The target was the bacterial T6SS transcription factor RovC-like DNA binding domain-containing protein.

Target sequence: MRVTISSLQDVPPQGAVVTEYDRRHMTQYMRLLDAAGEGASWQEAAQIILGLDAQKEPERVRLVHDAHLERARWLSSEGYRQLAAGRTG

Starting nanobody sequence: EVQLVESGGGLVQPGGSLRLSCAASRFTFSVYPMYWVRQAPGKGLEWVSEINARSGSTKYPDSVKGRFTISRDNAKNTLYLQMNSLRPEDTAVYYCAAHVLVLLEDGTAGVFDYRGQGTLVTVSS

In silico complex, binder last:
Amino acid sequence: MRVTISSLQDVPPQGAVVTEYDRRHMTQYMRLLDAAGEGASWQEAAQIILGLDAQKEPERVRLVHDAHLERARWLSSEGYRQLAAGRTG
Amino acid sequence: EVQLVESGGGLVQPGGSLRLSCAASRFTFSVYPMYWVRQAPGKGLEWVSEINARSGSTKYPDSVKGRFTISRDNAKNTLYLQMNSLRPEDTAVYYCAAHVLVLLEDGTAGVFDYRGQGTLVTVSS
Repeated sequence: MRVTISSLQDVPPQGAVVTEYDRRHMTQYMRLLDAAGEGASWQEAAQIILGLDAQKEPERVRLVHDAHLERARWLSSEGYRQLAAGRTG
Repeated sequence: EVQLVESGGGLVQPGGSLRLSCAASRFTFSVYPMYWVRQAPGKGLEWVSEINARSGSTKYPDSVKGRFTISRDNAKNTLYLQMNSLRPEDTAVYYCAAHVLVLLEDGTAGVFDYRGQGTLVTVSS
């Protein structure tokens, strides 16, 4: 199994349906949620999680970060209902 | 691993009030919806309230609407349930719950349902 970030779009596909793009970027989404909850800066999160250079293109990187974080928040609050149930005890 | 600990249950007369608390830890509380469910003696689980993490919007079934209020304090990682105008049929063990996203071994996300050990509310004259 392989995760790639080379397919990162500036804005995830929008809408009420979990997409293949969302499924491919689930690791990034979950890490963005954790980083936001820990109070990490958008620059730090974007660089560490999304592999983007905030010093080179700060306005674009912020928009990409914010768009993916917002999608992640939709996933954790709404879209999760479309995901497979995990194993719990 | 996710930990949820309920408190605030007890014996109360019909018409009374109680406030339940749920201390949450070991996950990013602020980004997940939170729920209260209850189990009356000999019955199955019943959803009694939900609070959205993004919007703060709340949902209630008709059986408790107008009497129960869910709230959260993200700074304290605490979920609350204010229960007013309590009735004998509200007697149950009340559980705090969450659906949390967890990475699976294949790189996809699963939704895990976590629930605390519960707190007993008894409404009796």

Nothing was measured in a lab: all structures and outcomes were computed predictions.

## Step 1: E105F

The binder's Glu105, in CDR3, had no stable contact with the target. In a word, the predicted effect of E105F was neutral, and the starting design remained the template, the best design so far. Phenylalanine found no partner either, which probably explained why trading a charge for an aromatic ring mattered so little.

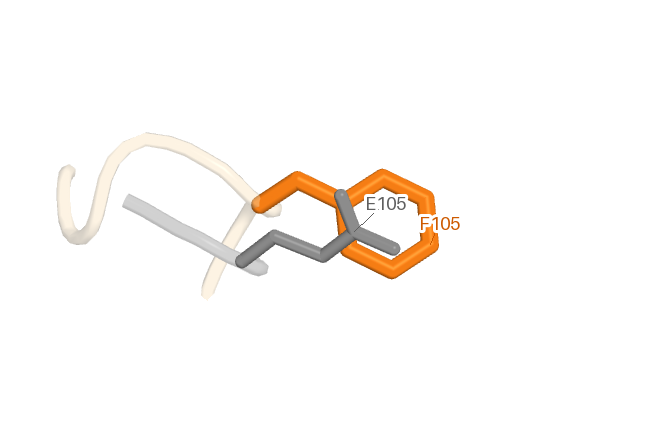
E105F, with the old side chain gray and the new one orange; target residues, blue elsewhere, are too distant to appear. The close-ups each come from a single predicted structure, whose polar contacts are dashed; a bond that most other predictions lack is treated as absent in the text.

## Step 2: E50D

E50D shortened the binder's Glu50, a CDR2 residue that formed a salt bridge with the target's Arg81. Predicted binding worsened, and the substitution was dropped. The variant could not be placed reliably on the target. Aspartate keeps the charge but is one carbon shorter, so reach may have mattered as well as charge.

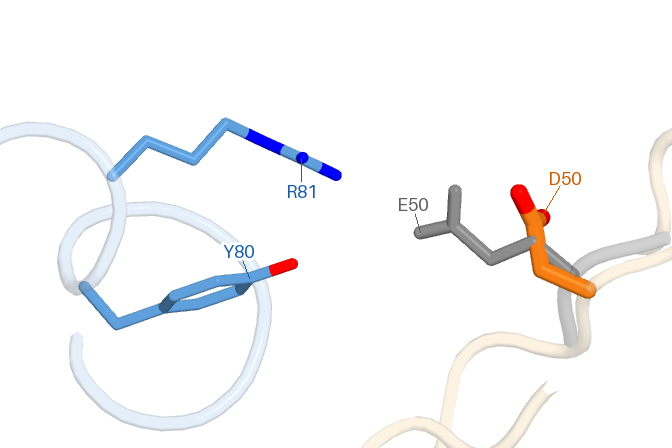
E50D beside the target's Tyr80 and Arg81.

## Step 3: E50Y

E50Y replaced the same glutamate, the partner of the target's Arg81, with an uncharged aromatic residue. Were the binder to take it on, the expected result would be weaker binding, so Glu50 stayed. Again no dependable binding arrangement emerged. Together, the two variants suggested that this position needed both the length and the charge of glutamate.

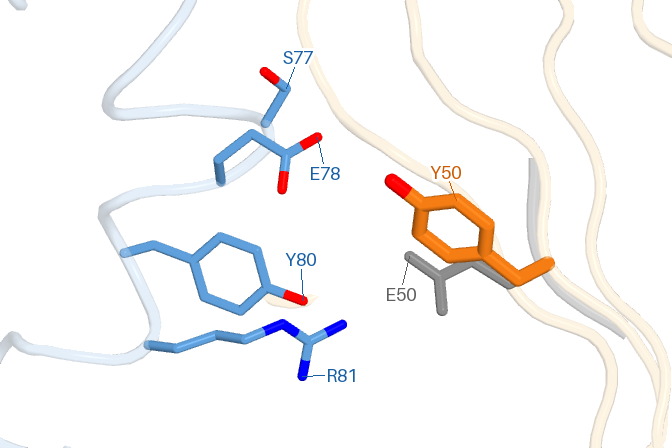
E50Y laid onto the template's pose, with the target's Ser77, Glu78, Tyr80 and Arg81.

## Step 4: V102W

V102W enlarged the binder's Val102, which only grazed the target's Met30 from CDR3. Engineered into the template, it preserved predicted binding and was not adopted. Tryptophan still only brushed Met30, although the binder's neighboring Leu103 gained contact with the target's Met26. The large ring apparently found little extra surface to cover.

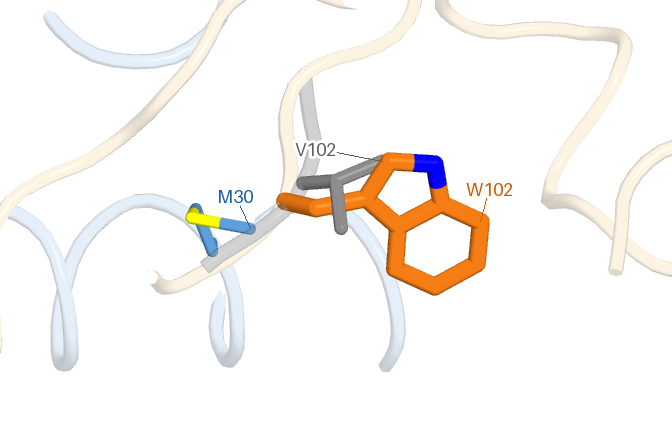
V102W near the target's Met30.

## Step 5: D106V

The binder's Asp106, also in CDR3, made marginal contact with the target's Met1. The one-word prediction for D106V was worse, and the template stood. No reliable complex was modelled, and so faint an original contact did not explain the loss. Aspartate often stabilizes turns, so a branched, hydrophobic valine may have disturbed the loop itself.

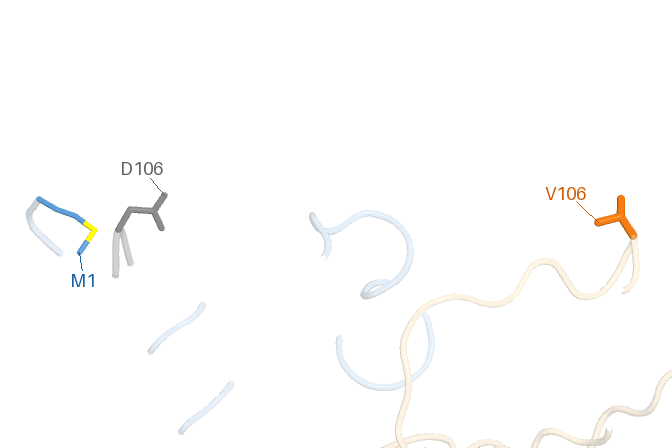
D106V overlaid on the template's pose, near the target's Met1.

## Step 6: A109Y

A109Y put a bulky ring in place of the binder's Ala109, a CDR3 residue resting against the target's Met26. Modelled binding weakened, and alanine was retained. The variant's position on the target was uncertain, leaving no new contacts to interpret. A spot that accommodated a methyl group plausibly lacked room for tyrosine.

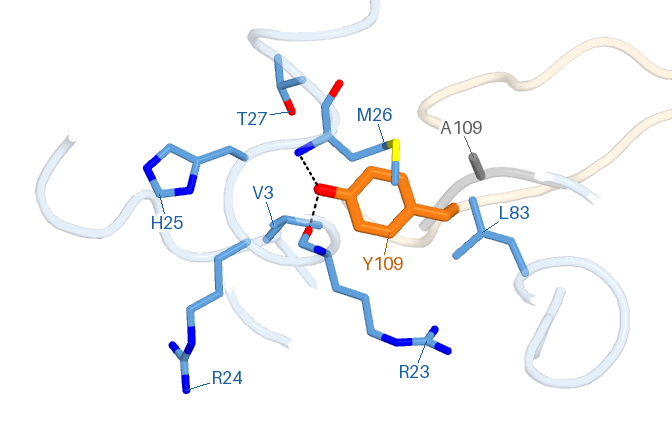
A109Y among target residues including His25, Met26, Thr27 and Leu83.

## Step 7: V102L

V102L made a modest hydrophobic change to the binder's Val102, at the fringe of the target's Met30. With this substitution, the binder would be expected to bind about as before, so valine stayed. Leucine made no lasting target contact, and the binder's Thr28 lost its packing against the target's Gly37. As with tryptophan, the side chain at 102 seemed to contribute little.

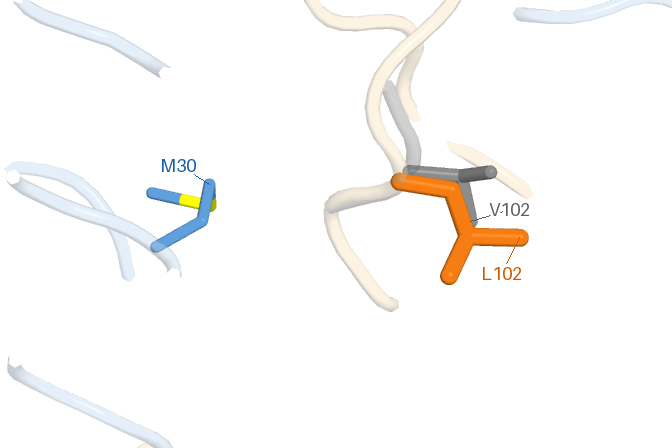
V102L with the target's Met30.

## Step 8: G107I

G107I added a branched side chain at the binder's Gly107, a CDR3 residue that scarcely reached the target's Met1. Built into the template, it loosened predicted binding and was discarded. No convincing pose remained to explain why. Glycine permits backbone angles that isoleucine disfavors, so the cost may have come from a change in loop shape.

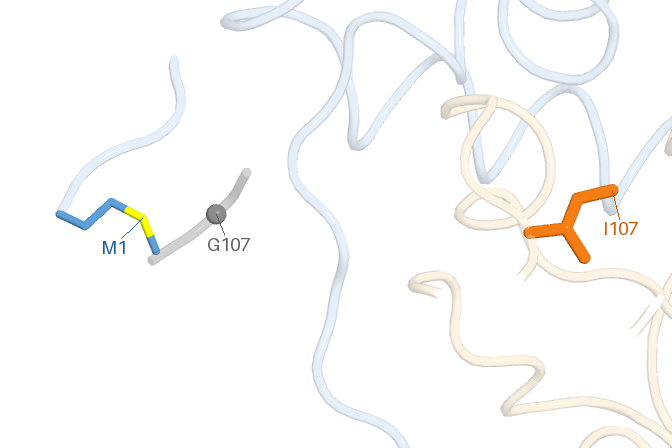
G107I superimposed on the template's pose, with the target's Met1.

## Step 9: Y32E

The binder's Tyr32, in CDR1, lay against the target's Ser76. Summed up in a word, the forecast for Y32E was worse, and tyrosine was kept. The variant had no well-defined placement. Glutamate probably could not replace the broad packing face of the ring, and partly burying its charge may have added a penalty.

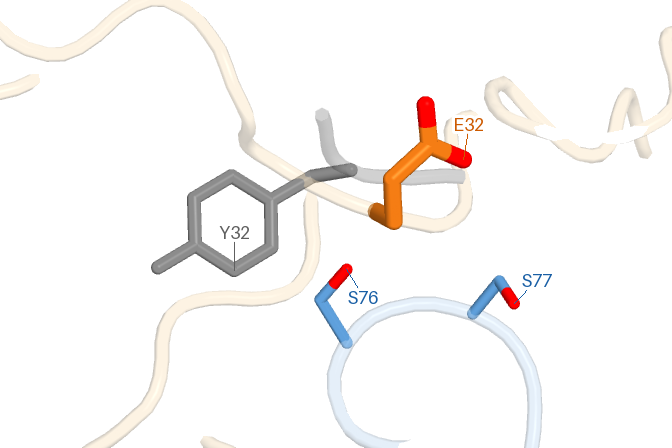
Y32E laid onto the template's pose, beside the target's Ser76 and Ser77.

## Step 10: R54I

R54I changed the binder's Arg54, a CDR2 residue that formed a salt bridge with the target's Glu70 and packed against its Arg73 and Trp74. Computed binding declined, so the template was unchanged. No trustworthy pose was found. The result alone could not distinguish the loss of arginine's contacts from a poor fit of branched, nonpolar isoleucine beside this charged patch.

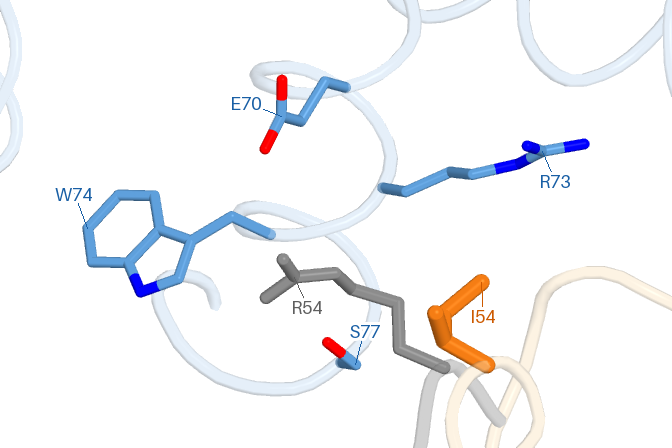
R54I with the target's Glu70, Arg73, Trp74 and Ser77.

## Step 11: F112V

F112V shrank the binder's Phe112, a CDR3 residue lying along Gly86, Arg87 and Thr88 in the target's C-terminal tail. Were the binder to carry it, the predicted result would be improved binding, and this variant became the template.

Valine still touched the target's Gly86 and Thr88, though not Arg87. The binder's Tyr114 gained contact with the target's Thr88, while the binder's Val111 lost contact with the target's Leu83. A smaller hydrophobic side chain may have let the tail settle more comfortably along CDR3.

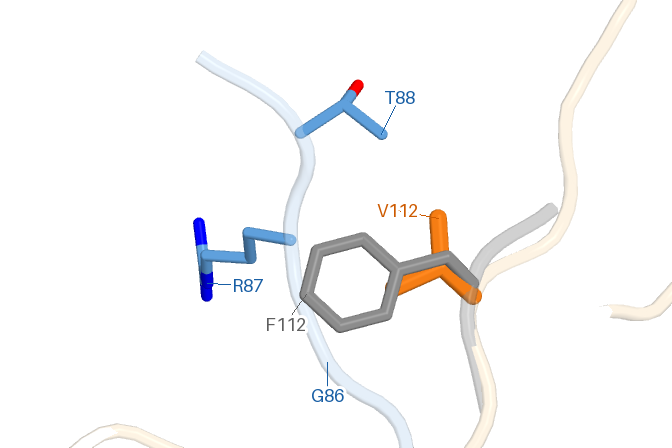
F112V against the target's Gly86, Arg87 and Thr88.

## Step 12: D113E

D113E lengthened the binder's Asp113, a CDR3 residue with no persistent target contact. Engineered into the template, it greatly tightened predicted binding, and F112V+D113E was carried forward.

Glutamate only skimmed the target's Thr88, and the binder's Val111 regained its packing against the target's Leu83. These small changes did not account for so large a gain. An indirect effect on the conformation of CDR3 was possible, but no new salt bridge to the target appeared.

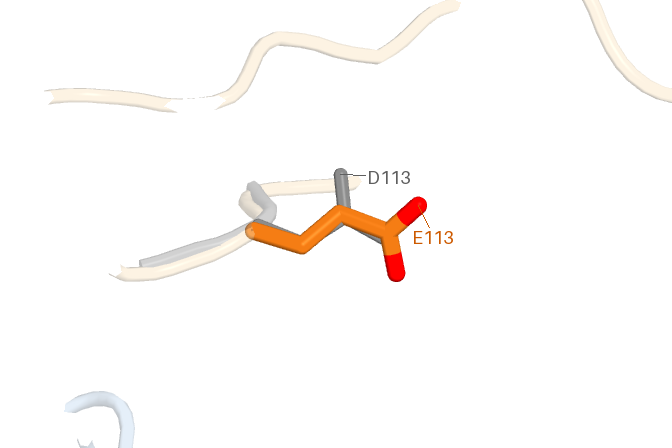
D113E, with no target residue near enough to be drawn.

## Step 13: V111P

The binder's Val111, in CDR3, packed against the target's Tyr80 and Leu83 and made backbone-to-backbone hydrogen bonds with its Ala84 and Gly86. In a word, V111P was predicted to be worse, and it was not kept.

Proline preserved that packing and the Gly86 bond but lost the bond to Ala84. Contacts also shifted elsewhere, with the binder's Leu101 and Ala109 leaving the target's Ser76 and Leu83, respectively. Proline has no backbone amide hydrogen to donate, which made the broken backbone pairing the likeliest cause.

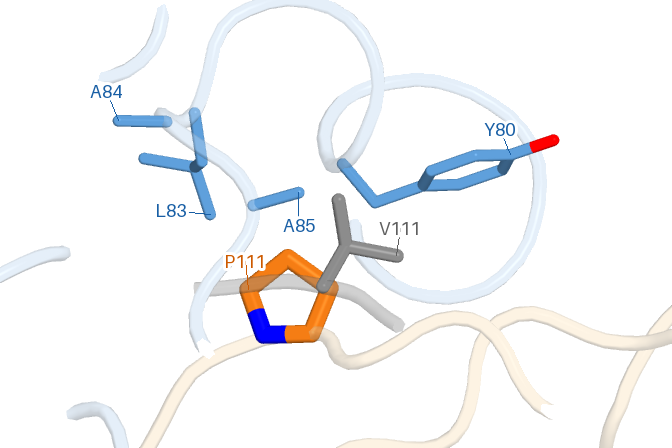
V111P with the target's Tyr80, Leu83, Ala84 and Ala85.

## Step 14: L101F

L101F enlarged the binder's Leu101, a CDR3 residue that in this template nestled against Met30, Leu75 and Ser76 on the target's helices. Predicted binding worsened sharply, and leucine stayed.

Phenylalanine kept those partners and also reached the target's Met26 and Leu33. However, the binder's Val111 lost its backbone bond to the target's Ala84, the binder's Arg54 and Ala109 lost packing contacts, and its Lys59 came near the like-charged Arg81 of the target. The ring seemed to win local contact by pushing the wider interface out of alignment.

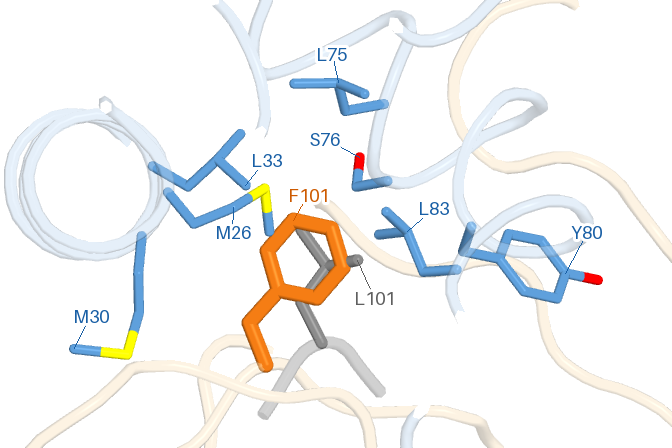
L101F among target residues including Met26, Met30, Leu33, Leu75 and Ser76.

## Step 15: G110Y

G110Y placed a large side chain at the binder's Gly110, where CDR3 lightly touched the target's Leu83 and Ala84. Were the binder to adopt it, a large loss of binding would be expected, so glycine remained.

Tyrosine packed against the target's Ala84, and the binder's Arg54 and Leu103 picked up contacts. Meanwhile, the binder's Thr28 and Ala109 lost their packing with the target's Gly37 and Leu83, respectively. This exchange did not clearly explain the size of the loss; glycine's compactness or flexibility may have helped the loop fit the tail.

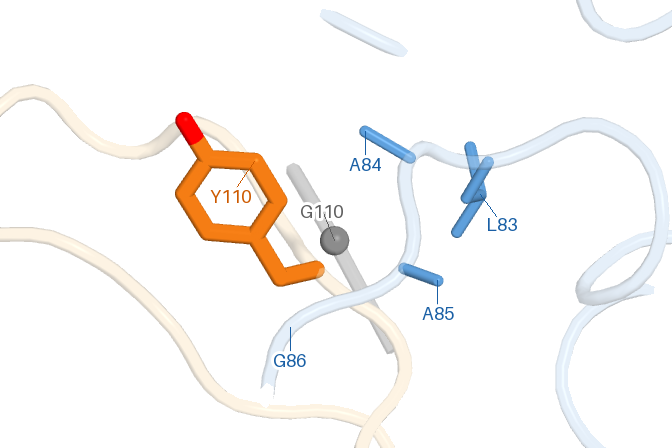
G110Y beside the target's Leu83, Ala84, Ala85 and Gly86.

## Step 16: R54G

R54G removed the side chain of the binder's Arg54, which still paired with the target's Glu70 and leaned on its Arg73. Introduced into the template, it left predicted binding about the same and was not carried forward.

Glycine made no consistent target contact, while the binder's Pro33 gained one with the target's Ser76. The salt bridge therefore looked dispensable here. The earlier loss with R54I may have reflected a difficulty with isoleucine itself, although the two substitutions were made on different templates.

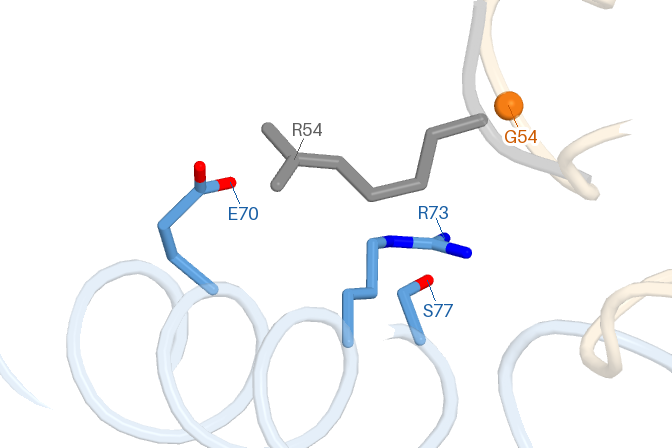
R54G with the target's Glu70, Arg73 and Ser77.

## Step 17: V31N

The binder's Val31, in CDR1, sat against the target's Leu33 and hydrogen-bonded through its backbone to the target's Ser76. Put briefly, the prediction for V31N was far worse, and the template stood.

Asparagine kept these interactions and added a hydrogen bond to the backbone of Leu33, so the contacts alone did not explain the drop. Stripping water from a polar amide beside a hydrophobic leucine may have cost more than the new bond returned.

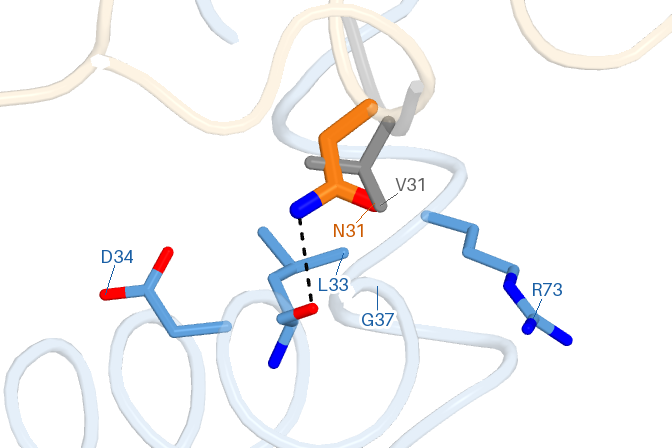
V31N with the target's Leu33, Asp34, Gly37 and Arg73.

## The final design and what the predictions favored

The best design was F112V+D113E, predicted to bind far better than the starting nanobody.

Final sequence: EVQLVESGGGLVQPGGSLRLSCAASRFTFSVYPMYWVRQAPGKGLEWVSEINARSGSTKYPDSVKGRFTISRDNAKNTLYLQMNSLRPEDTAVYYCAAHVLVLLEDGTAGVVEYRGQGTLVTVSS

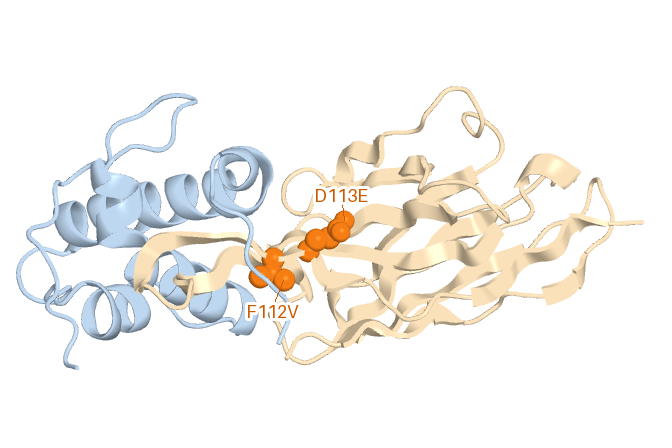
The final complex, with the target pale blue, the binder pale orange and the side chains changed by F112V+D113E as orange spheres.

In the modelled complex, CDR3 carried much of the interface. The binder's Leu101, Leu103, Ala109 and Val111 covered a largely hydrophobic target surface that included Met26, Met30, Leu75, Tyr80 and Leu83, and the binder's His99 hydrogen-bonded to that tyrosine. The binder's Val111, Val112 and Tyr114 held the target's tail. From CDR1, Thr28 bonded to the target's Asp34, while Val31, Tyr32 and Pro33 rested on the target's Leu33, Ser76 and Ser77, respectively.

On the binder, the predictions favored valine at 31, tyrosine at 32 and leucine at 101, with small residues at 109 and 110 and a backbone able to donate a hydrogen bond at 111. Valine at 112 and glutamate at 113 supplied the gains. Keeping the binder's Asp106 and Gly107 was also favored, as was Glu50, although its salt bridge was absent from the final interface. Binder positions 102 and 105 tolerated the substitutions tried, and 54 accepted glycine in the final template, whereas isoleucine had fared worse in the starting one.

The predictions disfavored aromatic bulk at binder positions 101, 109 and 110, proline at 111, a polar amide at 31 and an acid at 32. Overall, they favored compact hydrophobic side chains against the target's helices and intact backbone pairing with its tail over simply adding contacts.